Client: The target is the XisI-like fdxN element excision controlling factor protein from Cyanophyceae.

Target sequence: METLTYKQLIQDIIQNYADKHPQNQPIETQIVFDPQNHHYLLLYVGWEGEKQIYGCPIHVDIKDNKFWIQRDFTEEGIASQLLEAGVSKENIVLGFRSPFNRQFTDFAAS

Starting minibinder: SRPRFFFEMFQLHDELGGRPTDEVYDVLDGAARYLRTGDRSFARAAIELLERLAREHPEDAAVFRRMIRAVERLMQ

A model of the two together, with the target as the first chain:
């Protein structure tokens, strides 16, 4: 039950981010959702001048009924949005932090 | 402006090969706190961290200095 709600929640958060932060051509925002394997990504793909842009500013996994935030280059913060939606901090892992440094956050270590 | 800053930081972190990860996220957090509160001390702390990183990683110092300039532009 909670995992199905979690899937919908993270997809909504990422879609809303994409809607609020459109990139100018020739940079494309690509959303990649894999709910079967629990990967939720937003990528930038394209060009800025002669520099190719390719990378993933947002990557969230759902593992063992917890959100793993693997990358988060948003001002709003994915963890903050999850908290505001009622997700307990024990179900949020800052995956972009080293395992050692996760111990010193308000969120789960694993 | 603010979306541009986070996009720039994403690009600059990618130029570093995703390292050092924890410290770059501390910079992002400091910038976000500054933007939310107006308290310049958060942005100043982010700059100090980037200055330390430039000293500790001279091979990447040019990228860290570009990150410093991005934070300074937010403070304008």
């Amino acid at each position: 039950m909670e995992t199905l709600t979690y899937k919908q929640l993270i997809q909504d958060i990422i879609q809303n981010y994409a809607d609020k932060h459109p990139q100018n051509q020739p940079i494309e925002t690509q959303i990649v959702f894999d709910p079967q394997n629990h990967h939720y990504l937003l990528l930038y793909v394209g060009w800025e001048g002669e520099k190719q842009i390719y990378g993933c500013p947002i990557h969230v996994d759902i593992k063992d009924n917890k959100f793993w935030i693997q990358r988060d280059f948003t001002e709003e913060g994915i963890a903050s949005q999850l908290l505001e939606a009622g997700v307990s901090k024990e179900n949020i892992v800052l995956g972009f932090r080293s395992p050692f440094n996760r111990q010193f956050t308000d969120f789960a270590a694993s | 402006s603010r979306p541009r800053f986070f996009f720039e930081m994403f690009q600059l972190h990618d130029e570093l090969g995703g390292r050092p990860t924890d410290e770059v996220y501390d910079v992002l957090d400091g910038a976000a706190r500054y933007l939310r509160t107006g308290d310049r001390s958060f942005a100043r702390a982010a700059i100090e961290l980037l200055e330390r990183l430039a000293r500790e990683h001279p091979e990447d110092a040019a990228v860290f200095r570009r990150m410093i300039r991005a934070v300074e532009r937010l403070m304008q």

Consultant: Every structure and every effect on binding here comes from computational prediction rather than measurement.

Client: What does Asp22Tyr do in the binder's second helix?

Consultant: Predicted binding is reduced. Asp22 forms a salt bridge with target Arg97 and hydrogen bonds with Arg97, Ser98 and Asn101. Tyrosine merely rests against Arg97 and Asn101, so this polar pocket probably needs the small, charged carboxylate.

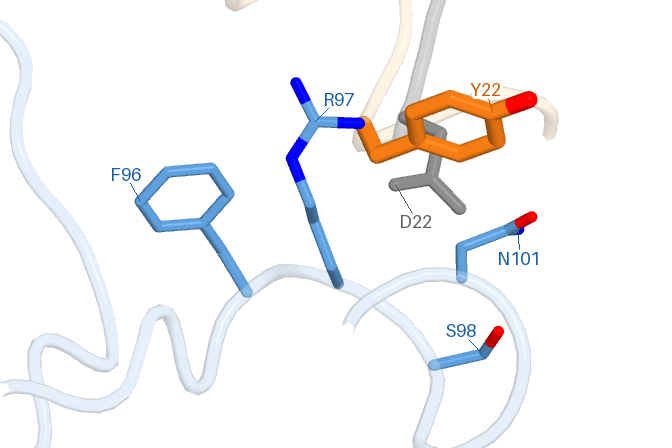
Asp22Tyr is shown near target Arg97, Ser98 and Asn101, with the old side chain gray, the new one orange and target residues blue. Only one of the repeated predictions is pictured each time, with dashes for its possible hydrogen bonds; some don't hold up in repeat predictions, and the text doesn't count them.

Client: And Met9Gln with Tyr25Thr?

Consultant: The calculation strongly disfavors the pair. Gln9, in the first helix, touches target Phe73 as methionine does. Tyr25 lies against target Asp72, Phe73 and Phe96 and hydrogen bonds to the Asp72 backbone, whereas the shorter threonine reaches only Phe96 and Arg97. Losing the ring is a plausible cause, though neither substitution is isolated.

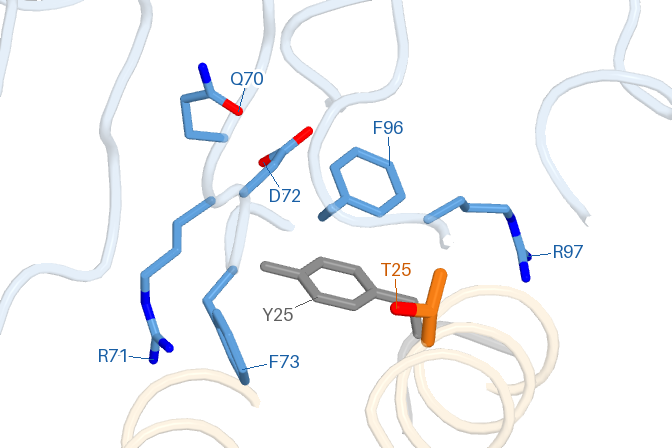
Tyr25Thr is shown beside target Asp72, Phe73, Phe96 and Arg97.

Client: How does Phe6Ile fare?

Consultant: Predicted binding is greatly reduced. Isoleucine still meets target Phe73, Thr74 and Glu75, but binder Arg2 and Arg4 lose their salt bridges to target Glu75 and Glu48. A branched side chain may seat the first helix differently from a flat ring.

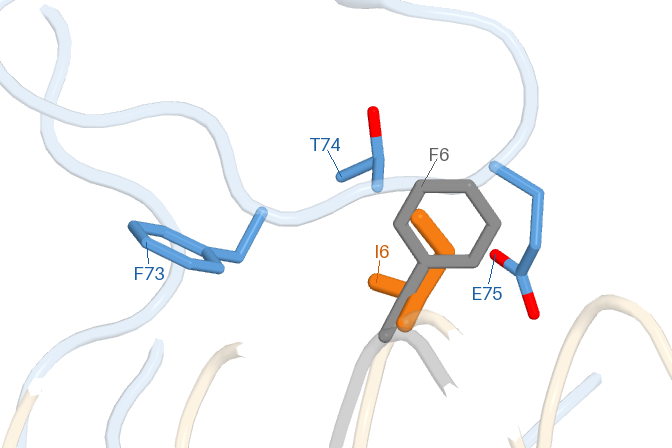
Phe6Ile is shown against target Phe73, Thr74 and Glu75.

Client: What about Thr21Ile with Leu35Gln?

Consultant: This candidate is heavily disfavored by the calculation. Ile21 gives up threonine's faint contact with target Phe96, and polar Gln35 only grazes target Glu75, where leucine packs. Binder Tyr25 also loses its hydrogen bond to target Asp72. Either substitution could be unsettling the second helix.

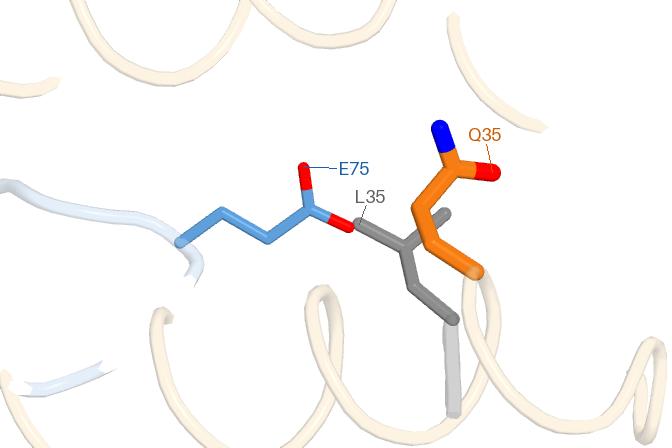
Leu35Gln is shown next to target Glu75.

Client: Suppose we combine Val24Ile and Tyr25Asp?

Consultant: That reduces predicted binding. Ile24 reaches target Phe73, which valine does not, and Asp25 forms a salt bridge with target Arg97. These gains apparently cannot replace tyrosine's contacts with Asp72 and Phe73. Binder Asp22 also loses its backbone hydrogen bond with Arg97.

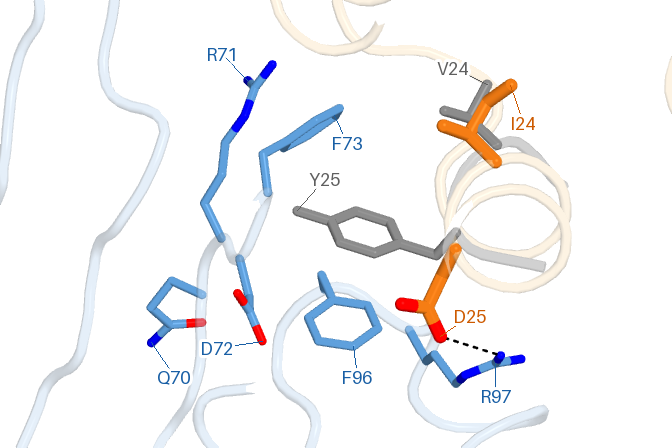
Tyr25Asp and Val24Ile are shown near target Asp72, Phe73, Phe96 and Arg97.

Client: What happens with Pro3Asp?

Consultant: Predicted binding is improved, making this the running best. Near the start of the first helix, aspartate keeps proline's packing against target His21 and adds a hydrogen bond to it. That bond likely explains the gain, and aspartate generally suits the first turn of a helix.

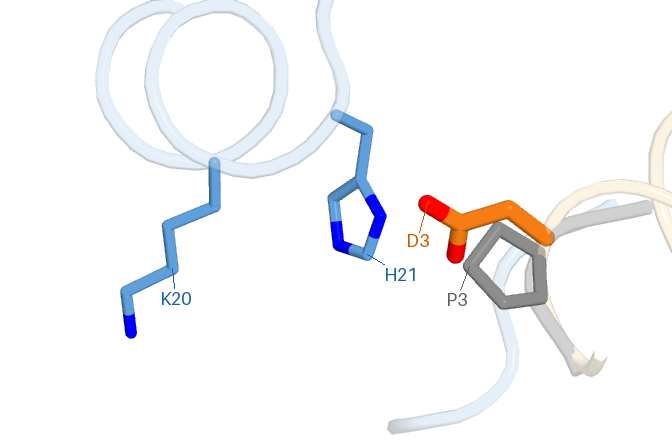
Pro3Asp is shown beside target Lys20 and His21.

Client: With Asp3 in place, what does Phe7Lys do?

Consultant: The calculation disfavors it. Phe7 covers target Ile27, Tyr44 and Ile53, while lysine just brushes Gln23 and Ile27. Binder Arg4 also loses its salt bridge to target Glu48. A flexible, charged side chain seems a poor match for this hydrophobic patch.

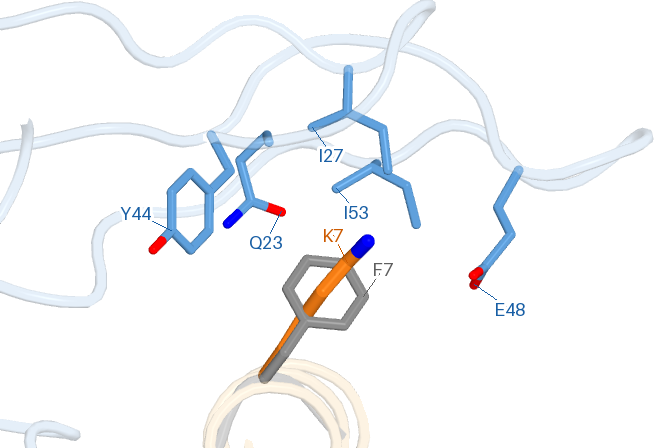
Phe7Lys is shown among target Gln23, Ile27, Tyr44 and Ile53.

Client: And Phe6Trp together with Thr21Ser?

Consultant: The pair is favored by the calculation and joins the running best. Trp6 keeps a ring against target Thr74 and Glu75, although contact with Phe73 drops away. Ser21, like threonine, hardly meets target Phe96. These contacts do not explain the gain, and neither substitution can take the credit alone.

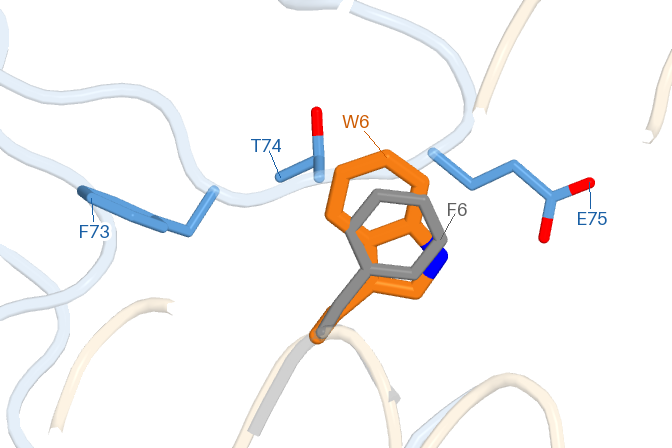
Phe6Trp is shown against target Phe73, Thr74 and Glu75.

Client: How about Phe7His with Tyr25Phe?

Consultant: Predicted binding is reduced. The smaller, more polar His7 keeps target Tyr44 but loses Gln23, Ile27 and Ile53. Phe25 still packs against target Phe73 and Phe96, yet lacks the hydroxyl for bonding to the Asp72 backbone. Both losses could contribute.

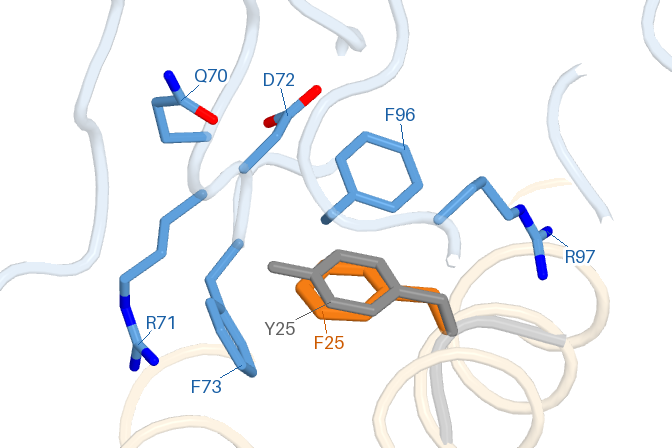
Tyr25Phe is shown beside target Asp72, Phe73 and Phe96.

Client: What comes of Gln11Arg?

Consultant: Predicted binding is essentially unchanged, so Gln11 stays. Glutamine only skims the target here, while arginine packs against Ile53 and forms a salt bridge with Glu48. However, binder Glu15 loses its bridge to target Lys51, which may cancel the benefit.

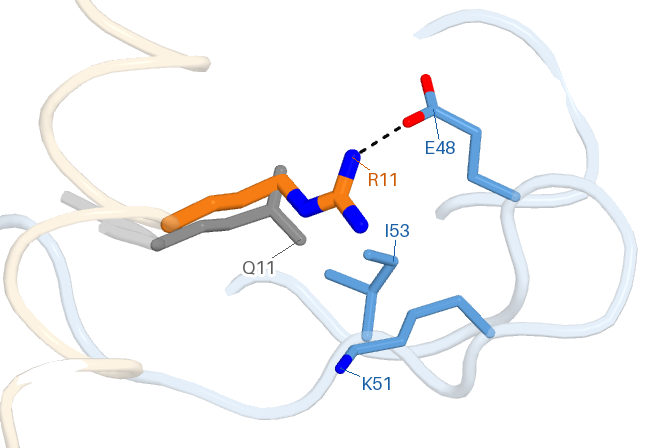
Gln11Arg is shown near target Glu48, Lys51 and Ile53.

Client: And Asp3Glu with Phe10Tyr?

Consultant: The calculation disfavors this combination. The longer Glu3 still touches target His21 but loses the hydrogen bond. Tyr10 keeps target Tyr44, Gly55 and Phe73 while losing Pro57, perhaps because its hydroxyl fits poorly in that largely nonpolar pocket. Their effects cannot be separated.

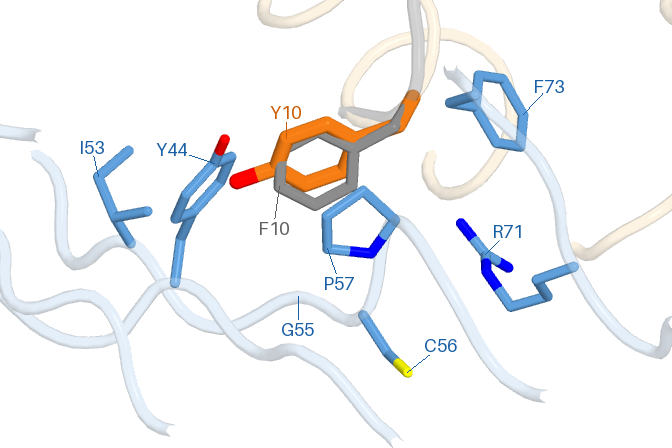
Phe10Tyr is shown among target Tyr44, Gly55, Pro57 and Phe73.

Client: What about Phe10Met with His13Tyr?

Consultant: Together they improve predicted binding, and both enter the running best. Met10 keeps phenylalanine's contacts with target Tyr44, Gly55, Pro57 and Phe73 and also reaches Cys56. Tyr13 lies against Phe73, as histidine does. A flexible chain may fill the pocket better, or the larger ring may cover Phe73 better.

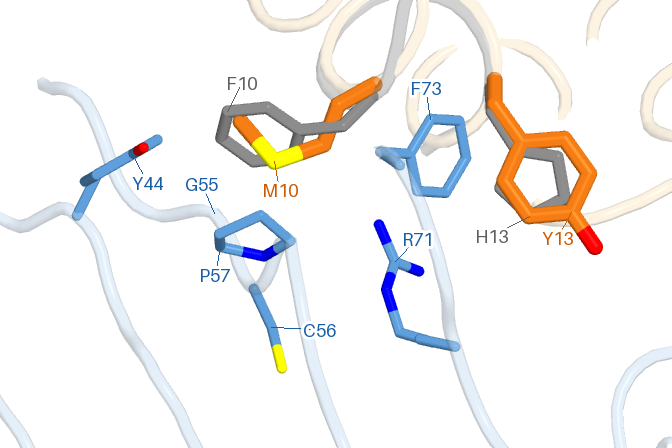
Phe10Met and His13Tyr are shown with target Tyr44, Gly55, Cys56, Pro57 and Phe73.

Client: From there, how do Trp6Leu and Asp14Arg fare?

Consultant: Predicted binding is sharply reduced. Leu6 keeps target Thr74 and Glu75 but loses Phe73, which tryptophan touches in the running best. Arg14 hydrogen bonds to the backbone of target Tyr54, replacing aspartate's salt bridge with Arg71. Placing a positive charge near Arg71 could hurt, as could removing the ring, which would echo Phe6Ile.

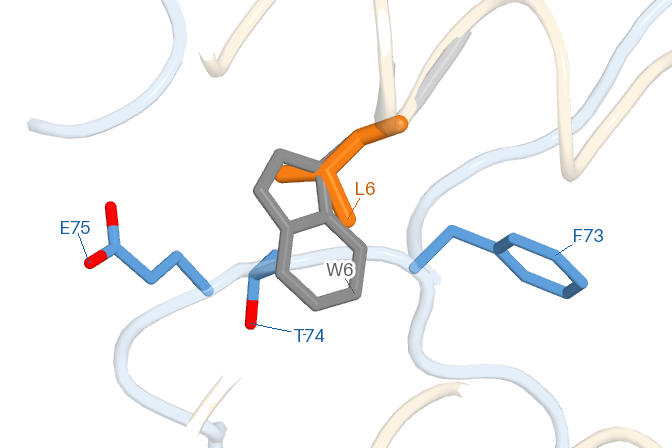
Trp6Leu is shown against target Phe73, Thr74 and Glu75.

Client: What does Arg2Lys do?

Consultant: The calculation sees no real change, and Arg2 remains. Arginine packs against target Glu75 and forms a salt bridge, while lysine scarcely reaches it. This bridge at the helix tip therefore seems dispensable.

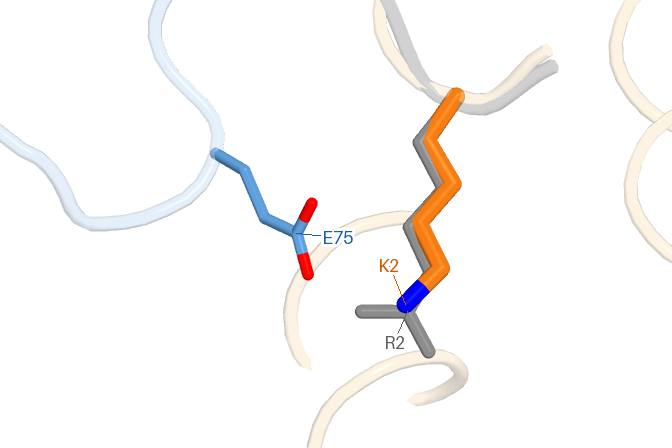
Arg2Lys is shown next to target Glu75.

Client: And Gln11Asn?

Consultant: Predicted binding stays about level, so Gln11 is retained. Glutamine lightly touches target Lys51, Ile53, Tyr54 and Gly55, and the shorter asparagine grazes only Ile53. As with arginine, the position appears tolerant.

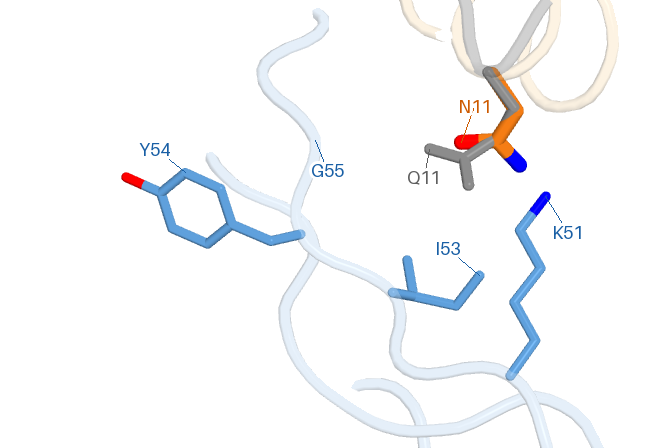
Gln11Asn is shown near target Lys51, Ile53, Tyr54 and Gly55.

Client: What if we make Trp6Phe?

Consultant: It leaves predicted binding about the same, and the running best keeps Trp6. Both rings cover target Phe73, Thr74 and Glu75, so an aromatic side chain seems to matter more than its size. The earlier gain may thus owe something to Ser21, though the surrounding residues now differ.

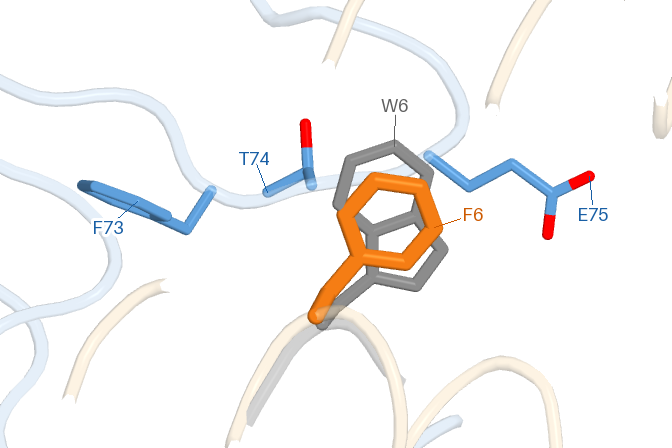
Trp6Phe is shown against target Phe73, Thr74 and Glu75.

Client: How about Asp14Tyr with Asp26Glu?

Consultant: This pair is disfavored by the calculation. Tyr14 packs against target Gly55 and hydrogen bonds to the Cys56 backbone, but gives up the salt bridge with Arg71. Glu26 keeps its charge yet makes no lasting contact, losing aspartate's bridge to target Arg97. Either loss could be responsible.

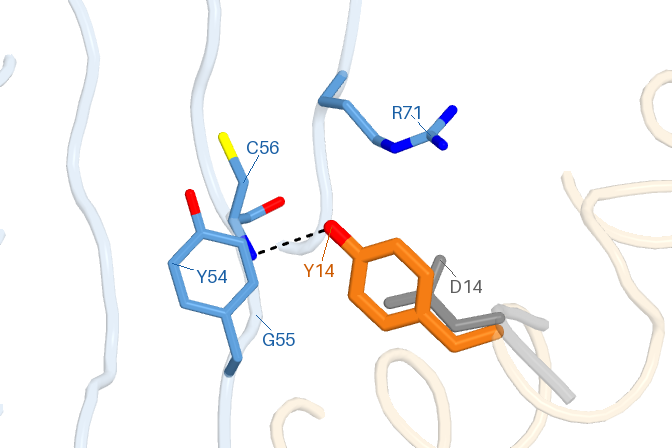
Asp14Tyr is shown near target Gly55, Cys56 and Arg71.

Client: Which design is best overall?

Consultant: The one carrying Pro3Asp, Phe6Trp, Phe10Met, His13Tyr and Thr21Ser. Its predicted binding is greatly improved over the start, and its interface is modelled with confidence.

Final sequence: SRDRFWFEMMQLYDELGGRPSDEVYDVLDGAARYLRTGDRSFARAAIELLERLAREHPEDAAVFRRMIRAVERLMQ

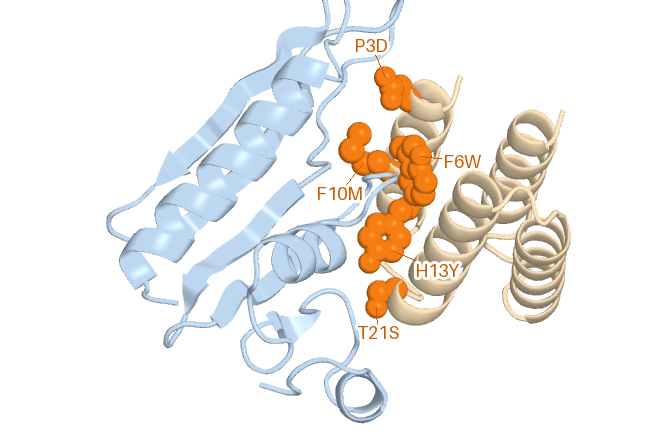
The final complex is shown with the target pale blue, the binder pale orange and the side chains that differ from the start as orange spheres.

Client: So what does this target want from a binder?

Consultant: The predictions favor hydrophobic packing around target Phe73 and Tyr44. On the binder's first helix, that means an aromatic ring at position 6, phenylalanine at 7, and methionine at 10 paired with tyrosine at 13. On the second, Tyr25 supplies both a ring and a hydrogen bond to the target's Asp72 backbone, while Leu28 and Leu35 pack against target Phe73 and Glu75.

Around this core, they favor short acidic side chains: binder Asp3 for target His21, Asp14 for Arg71, and Asp22 and Asp26 for Arg97. Binder Ser21 hydrogen bonds to the target's Phe96 backbone in the final model, and positions 2 and 11 tolerate the polar alternatives tried.

The predictions argue against isoleucine at 6, lysine at 7 and tyrosine at 22. Replacing Tyr25, Leu35 or Asp14, or lengthening Asp3 or Asp26, also looks unfavorable, although that evidence comes only from paired substitutions.